Substitutions in a minibinder designed against a hydrogenase maturation protease

The target was a hydrogenase maturation protease from Thermoprotei.

Target sequence: MKEFFEEIKRLLCRRNALIACTGSPLRMDDRAGLVLYSKLAERGYHVVECEYGLENCLIEIVEQKPEVLLVVDAVYGEKLNPGDIVLVDENSLEDTVFPVSTHSIPLKQVIDMIKSRAGVKQVFLLGIRAKNLGIGDEISEEVLSSINYLADLISKAIEECRRRTS

Starting binder: QPKYRWAFIIRFHSEKIKGSNTRRVSVRFVRIESDEDGDTETEVVATVEVEEGADTADVIQALMEEARYELENEDEEEEQ

Folding the sequences together gives this model.
Amino acid sequence: MKEFFEEIKRLLCRRNALIACTGSPLRMDDRAGLVLYSKLAERGYHVVECEYGLENCLIEIVEQKPEVLLVVDAVYGEKLNPGDIVLVDENSLEDTVFPVSTHSIPLKQVIDMIKSRAGVKQVFLLGIRAKNLGIGDEISEEVLSSINYLADLISKAIEECRRRTS
Amino acid sequence: QPKYRWAFIIRFHSEKIKGSNTRRVSVRFVRIESDEDGDTETEVVATVEVEEGADTADVIQALMEEARYELENEDEEEEQ
């Protein structure tokens, strides 16, 4: 837990760190990133909402030129249970040891495009393992619970970063 | 040659304690690291009991404190 928190804090304390939240608004747990977006935006944190995929935020990301990009998305993986949270570096996205996938457009190709166009140096995936991807706006209890924990954990990390720079 | 790569997997679990106004909340924290020498996996489980309706920020803080305690005791056992 502490090592995970320190890693999140290390990422978010970087100059021009950006959180980009993806999801499909009509596909139940595929809304996970959008729900996290709403909770962080309500708290006044600067986050980007990327409905239907990270590529739909490309212009905004390029304009902000973040050094570090943290992408939030719903994921699947053989080793994952519904509601599991993963934080992975971009090298892990193609490795069978860390098998995660999303229901959106292949994430690696979009990431490579953003790095080349926006000058992003590092990209990380923050995934929430979806339980149900049916049509609807309901979020599974496990997924929502993990979103709530993440929102508070991210908020705590951002606030600690601000105190260090003050 | 394989690049160094890492991931964290975090699993929260909460269950009501029968006959009480409390919940048992646990977190399974797994760190996975991989390079040309192979894979390493470290797992920590922390558990706290909290009142129903406890603020999630307070629950996270309690779990972080418990997880740190478990890591420190594990290191001491190895040294003995």

All structures and binding outcomes were computed, not measured.

The Ile9Arg/Phe12Tyr/Ala57Glu/Arg68His variant was predicted to lose much affinity relative to the starting design, which remained the baseline for comparison. Arg9 formed a salt bridge with target Asp84 but gave up isoleucine's hydrophobic contacts with target Leu80 and Val86. Tyr12 lost the packing against target Met1, Ile85 and Tyr149, and position 57 lost its backbone hydrogen bond to target Asp152. The binder also shifted, obscuring individual effects.

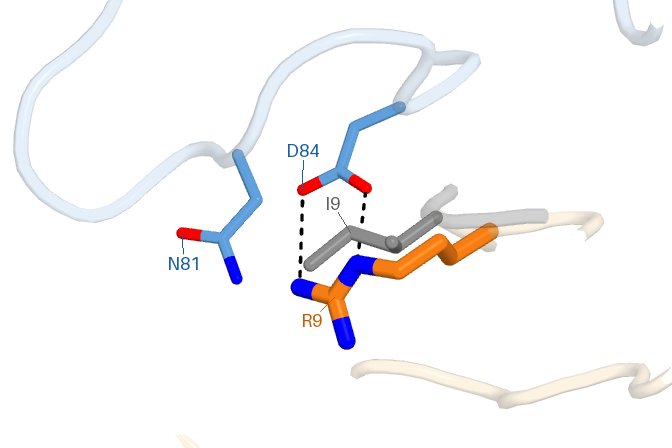
Ile9Arg near target Asn81 and Asp84, with the old binder overlaid on the new pose (old side chain gray, new orange, target residues blue). Here and below, any dashes link polar atoms that lie close in one sampled model; the text counts only contacts that most of the models share.

Glu43Ala/Gln61Asp/Arg68Glu gave a likely better binder and became the baseline. On the binder's helix, Asp61 replaced a hydrogen bond to target Lys156 with a salt bridge, and Glu68 settled against target Lys2, which arginine had only grazed. Acidic side chains plausibly suited these lysines. Position 43 had no stable target contact in either form.

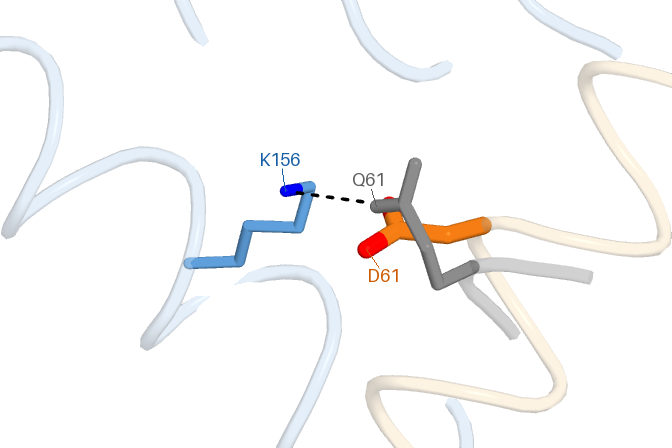
Gln61Asp beside target Lys156.

Swapping in Phe8Tyr/Phe12Tyr/Ile60Met/Glu68Trp weakened predicted binding. In the binder's first strand, Tyr8 kept phenylalanine's contacts, while Tyr12 lost target Met1 and Ile85. Met60 additionally reached target Lys156, but Trp68 left target Lys2. The losses at positions 12 and 68 were the more apparent explanations.

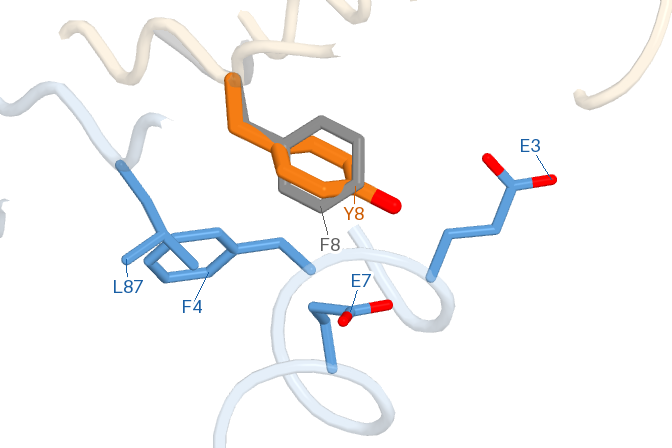
Phe8Tyr among target Glu3, Phe4, Glu7 and Leu87.

The Trp6Ile/Phe8Tyr/Ala57Asn variant was expected to lose affinity. Trp6 had rested against target Glu7, Leu87, Asp89 and Phe124, with backbone hydrogen bonds to Asp89 and Ser92, whereas the smaller isoleucine only brushed this area. That loss apparently outweighed new hydrogen bonds from Tyr8 to target Glu3 and from Asn57 to target Asn148 and Asp152.

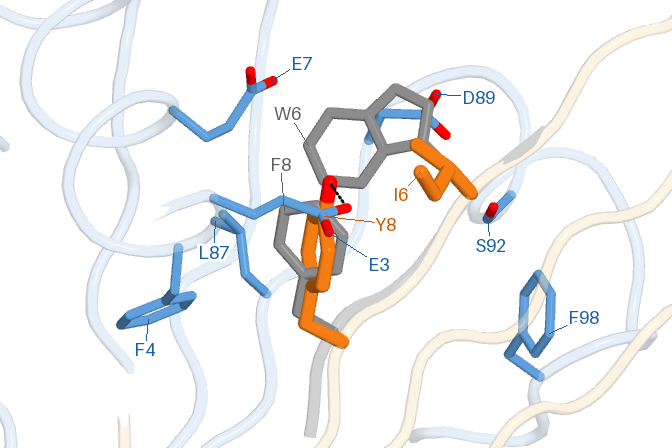
Phe8Tyr and Trp6Ile with target Glu3, Phe4, Glu7, Leu87, Asp89, Ser92 and Phe98.

With Ala7Phe/Arg11His/Asp39Leu, the binder was likely far poorer than the baseline. His11 hydrogen-bonded to target Asp84 but lost arginine's salt bridge to it and the contact with target Asn81, plausibly because histidine is shorter and mostly uncharged. Phe7, despite its bulk, met only target Val88, as alanine had. Position 39 stayed off the interface.

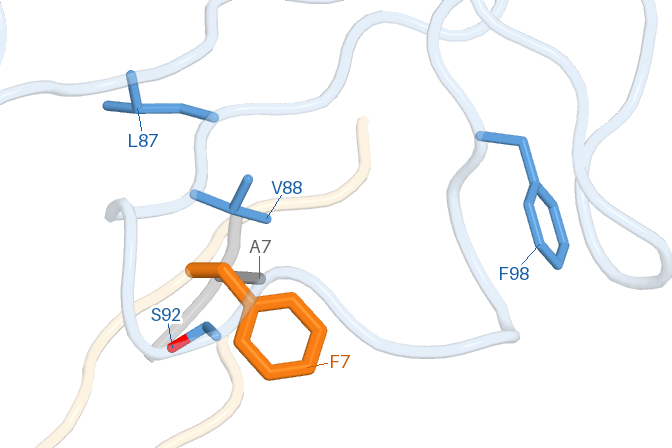
Ala7Phe near target Leu87, Val88, Ser92 and Phe98.

Introducing Val59Ile/Ile60Leu/Leu63Phe/Glu68Ala left predicted binding about the same, and the baseline was retained. Along the helix, Ile59 made closer contact with target Tyr149 and Leu60 added target Lys156, while Phe63 loosened from target Met1 and Ala68 lost target Lys2. These changes may have offset each other.

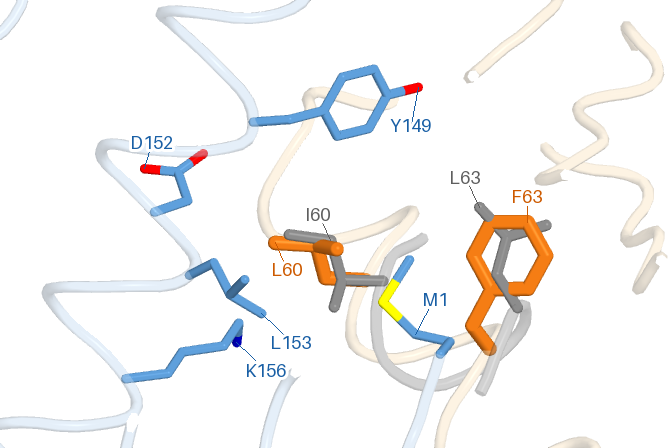
Ile60Leu and Leu63Phe with target Met1, Tyr149, Asp152, Leu153 and Lys156.

The Phe8Leu/Asp61Tyr/Met64Glu variant was predicted to lose affinity. Leu8 kept its backbone pairing with target Leu87 but no longer reached target Glu3. Tyr61 surrendered the salt bridge to target Lys156, and Glu64 formed one instead while losing target Lys2. Relocating the charge pair apparently did not compensate for the reduced packing.

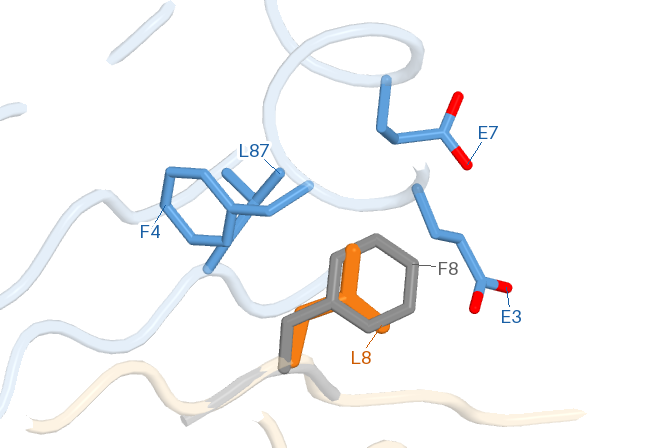
Phe8Leu among target Glu3, Phe4, Glu7 and Leu87.

Arg5His/Phe8Tyr/Met64Ile gave a binder likely on par with the baseline and was not carried forward. His5 replaced the salt bridge to target Asp95 with a hydrogen bond and added contacts with target Ser92 and Val97. Tyr8 reproduced phenylalanine's contacts, and Ile64 lost target Lys156 but kept Met1, Lys2 and Phe5.

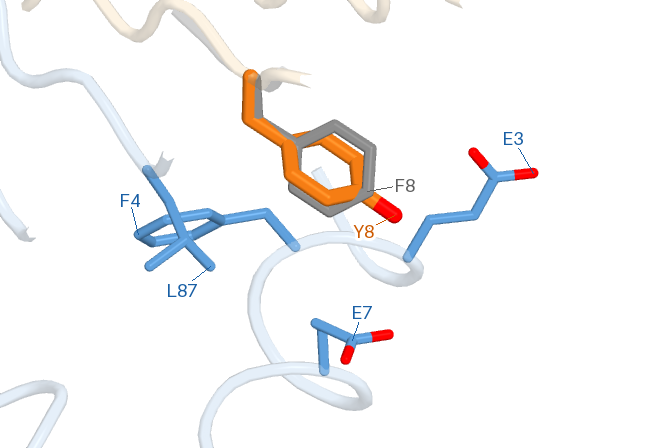
Phe8Tyr beside target Glu3, Phe4, Glu7 and Leu87.

Swapping in Ile9Gln/Phe12Ile/Glu68Met made predicted binding much weaker. Gln9 put a polar amide against the hydrophobic target residues Leu80 and Val86 and lost Asp84. Ile12 kept only target Tyr149, and Met68 scarcely reached target Lys2. As with Arg9, the pose shifted, suggesting that position 9 preferred a nonpolar side chain.

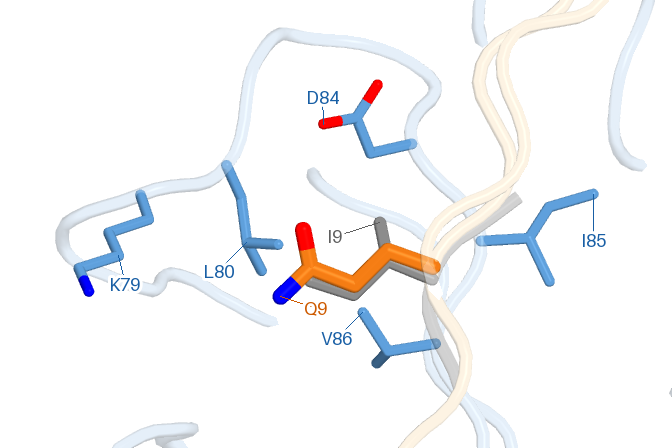
Ile9Gln near target Lys79, Leu80, Asp84, Ile85 and Val86.

The Tyr4Leu/Phe8Trp/Val27Leu/Glu33Asp variant was expected to lose much affinity. Its placement on the target was too uncertain for contacts to explain the result. Tryptophan may have been too large for the space Phe8 occupied among target Glu3, Phe4, Glu7 and Leu87, but this remained conjecture.

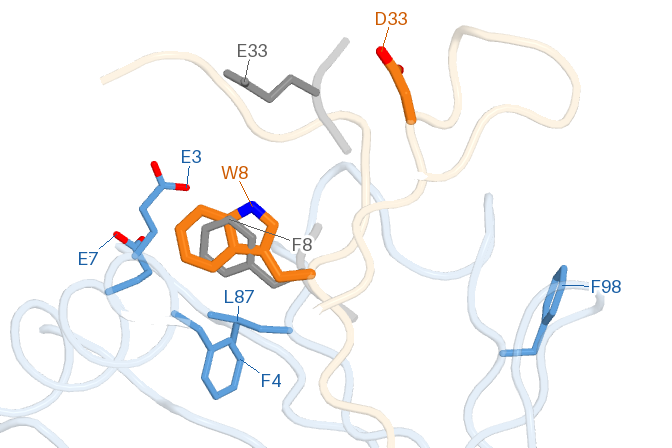
Phe8Trp and Glu33Asp with target Glu3, Phe4, Glu7, Leu87 and Phe98.

With Trp6Lys/Phe29Tyr/Met64Leu, the binder was likely far poorer. Lys6 formed a salt bridge with target Glu3 but lost all of tryptophan's packing and backbone hydrogen bonds. In the second strand, Tyr29 traded contact with target Phe4 for a hydrogen bond to Glu3, and Leu64 retained only target Met1. The new polar contacts seemed a poor replacement for buried surface.

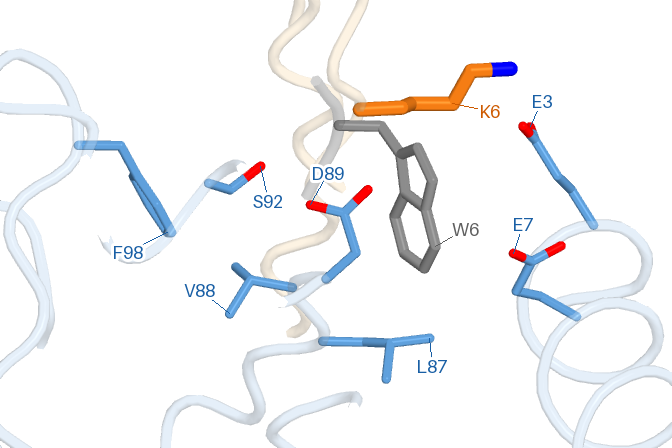
Trp6Lys with target Glu3, Glu7, Leu87, Val88, Asp89, Ser92 and Phe98.

Introducing Phe8Tyr/Phe12Ile/Val30Thr/Ala57Asn strengthened predicted binding, and this candidate became the baseline. The Tyr8 hydroxyl hydrogen-bonded to target Glu3 while the ring kept its packing. Where alanine had only grazed target Asp152, Asn57 hydrogen-bonded to it and to the target's Asn148 backbone. Ile12 made only slight contact and Thr30 no stable contact. Tyr8 and Asn57 had formed these bonds alongside Trp6Ile too, implicating Ile6 in that earlier loss.

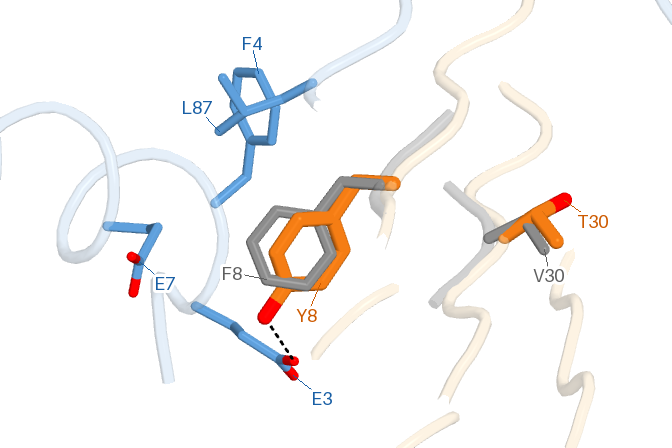
Phe8Tyr and Val30Thr with target Glu3, Phe4, Glu7 and Leu87.

The Gln1Asn/Lys16Pro/Tyr69Glu variant was predicted to roughly keep the baseline's affinity and was not adopted. Binder positions 1 and 16 lay away from the target before and after. Glu69 lost tyrosine's contact with target Met1, which therefore appeared to contribute little.

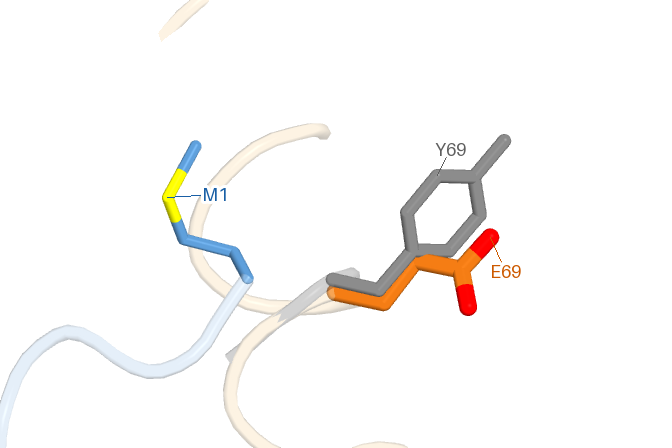
Tyr69Glu near target Met1.

Arg5Val/Trp6Tyr/Ile9Tyr/Asn57Arg gave a likely poorer binder, in a shifted pose. Val5 lost the salt bridge to target Asp95, and Tyr6 left tryptophan's site for target Ser92 and Asp95. Tyr9 kept target Leu80 and Phe98. Arg57 lost asparagine's hydrogen bonds and brought its positive charge close to target Arg43, a probable repulsion.

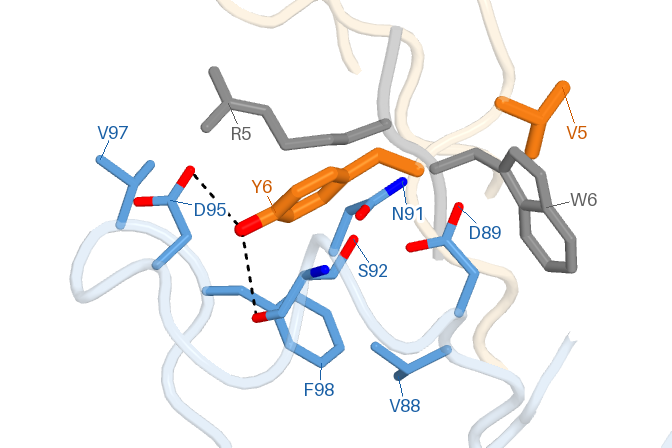
Trp6Tyr and Arg5Val with target Val88, Asp89, Asn91, Ser92, Asp95, Val97 and Phe98.

Swapping in Trp6His/Asp61Tyr/Glu65Trp made predicted binding much weaker. The binder moved, leaving His6 in faint contact with a different part of the target. Tyr61 and Trp65 lost the salt bridges to target Lys156 and Lys2, respectively. Strand and helix thus both lost their anchors, and the effects could not be separated.

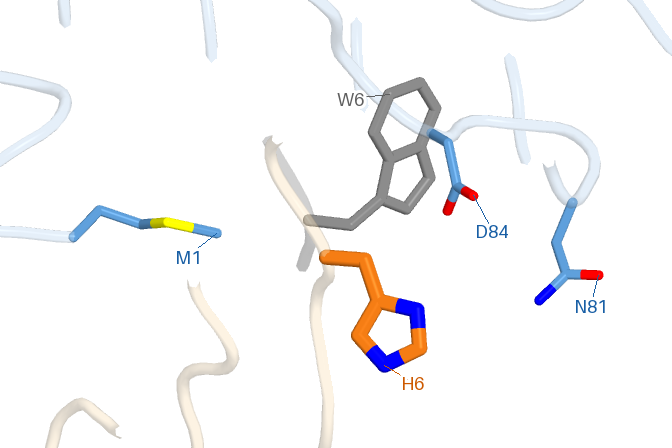
Trp6His near target Met1, Asn81 and Asp84, with the old binder overlaid on the new pose.

The Ile32Val/Glu41Lys/Glu65Ala/Glu72Asn variant was expected to bind about as well as the baseline, which was kept. Val32 loosened from target Phe98, Lys41 lost a marginal contact with target Lys79, and Asn72 hydrogen-bonded to target Glu3 instead of the Met1 backbone. Ala65 gave up the salt bridge to target Lys2, suggesting that this pair was dispensable.

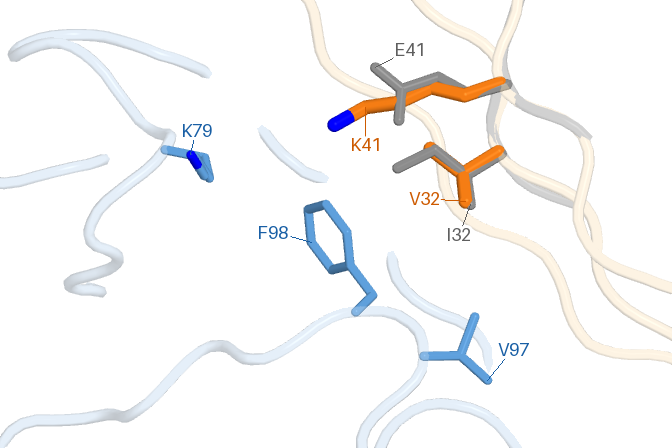
Ile32Val and Glu41Lys with target Lys79, Val97 and Phe98.

With Ala7Asp/Ile9Leu/Glu65Asp, the binder was likely poorer than the baseline. Asp7 gained hydrogen bonds but placed a negative charge beside target Asp89, probably an unfavorable pairing, and nearby Arg5 lost its salt bridge to target Asp95. Leu9 exchanged target Phe98 for Val86, and the shorter Asp65 touched target Lys2 without a salt bridge.

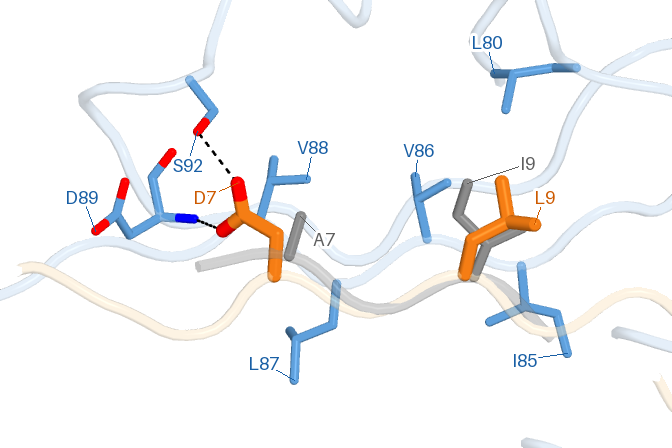
Ile9Leu and Ala7Asp with target Leu80, Ile85, Val86, Leu87, Val88, Asp89 and Ser92.

The best design combined Glu43Ala/Gln61Asp/Arg68Glu with Phe8Tyr/Phe12Ile/Val30Thr/Ala57Asn. It was predicted to bind far better than the starting design, with a confidently modelled interface.

Final binder: QPKYRWAYIIRIHSEKIKGSNTRRVSVRFTRIESDEDGDTETAVVATVEVEEGADTNDVIDALMEEAEYELENEDEEEEQ

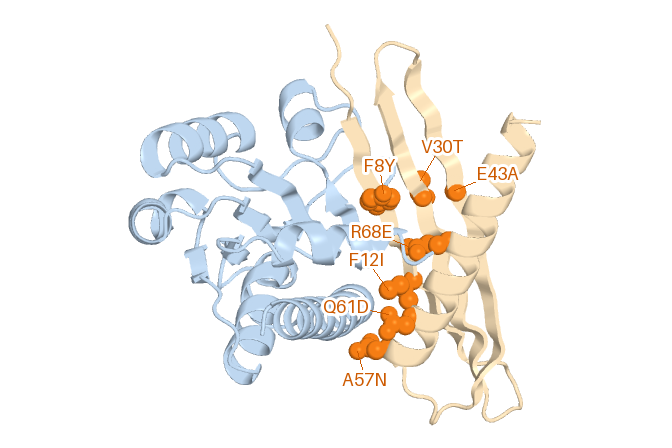
The final complex, with the target pale blue, the binder pale orange and side chains differing from the start as orange spheres.

Overall, the predictions favored a binder whose first strand paired, through the backbones of positions 6, 8 and 10, with target Asp89, Leu87 and Ile85. Its preferred side chains were tryptophan at 6, alanine at 7, tyrosine or phenylalanine at 8, isoleucine at 9 and arginine at 11, facing target Asp84. On the helix, they favored Asn57 near target Asn148 and Asp152, an aliphatic residue at 60 against target Tyr149, and acids at 61 and 68 facing target Lys156 and Lys2, although the latter could be replaced in one candidate without a net predicted loss.

Changes to avoid were any replacement of Trp6, polar residues at 9, a bulky or acidic residue at 7, and tyrosine at 12 or 61. Because substitutions were always made in groups, these preferences were inferences, best supported where a pattern recurred, as at positions 6 and 9.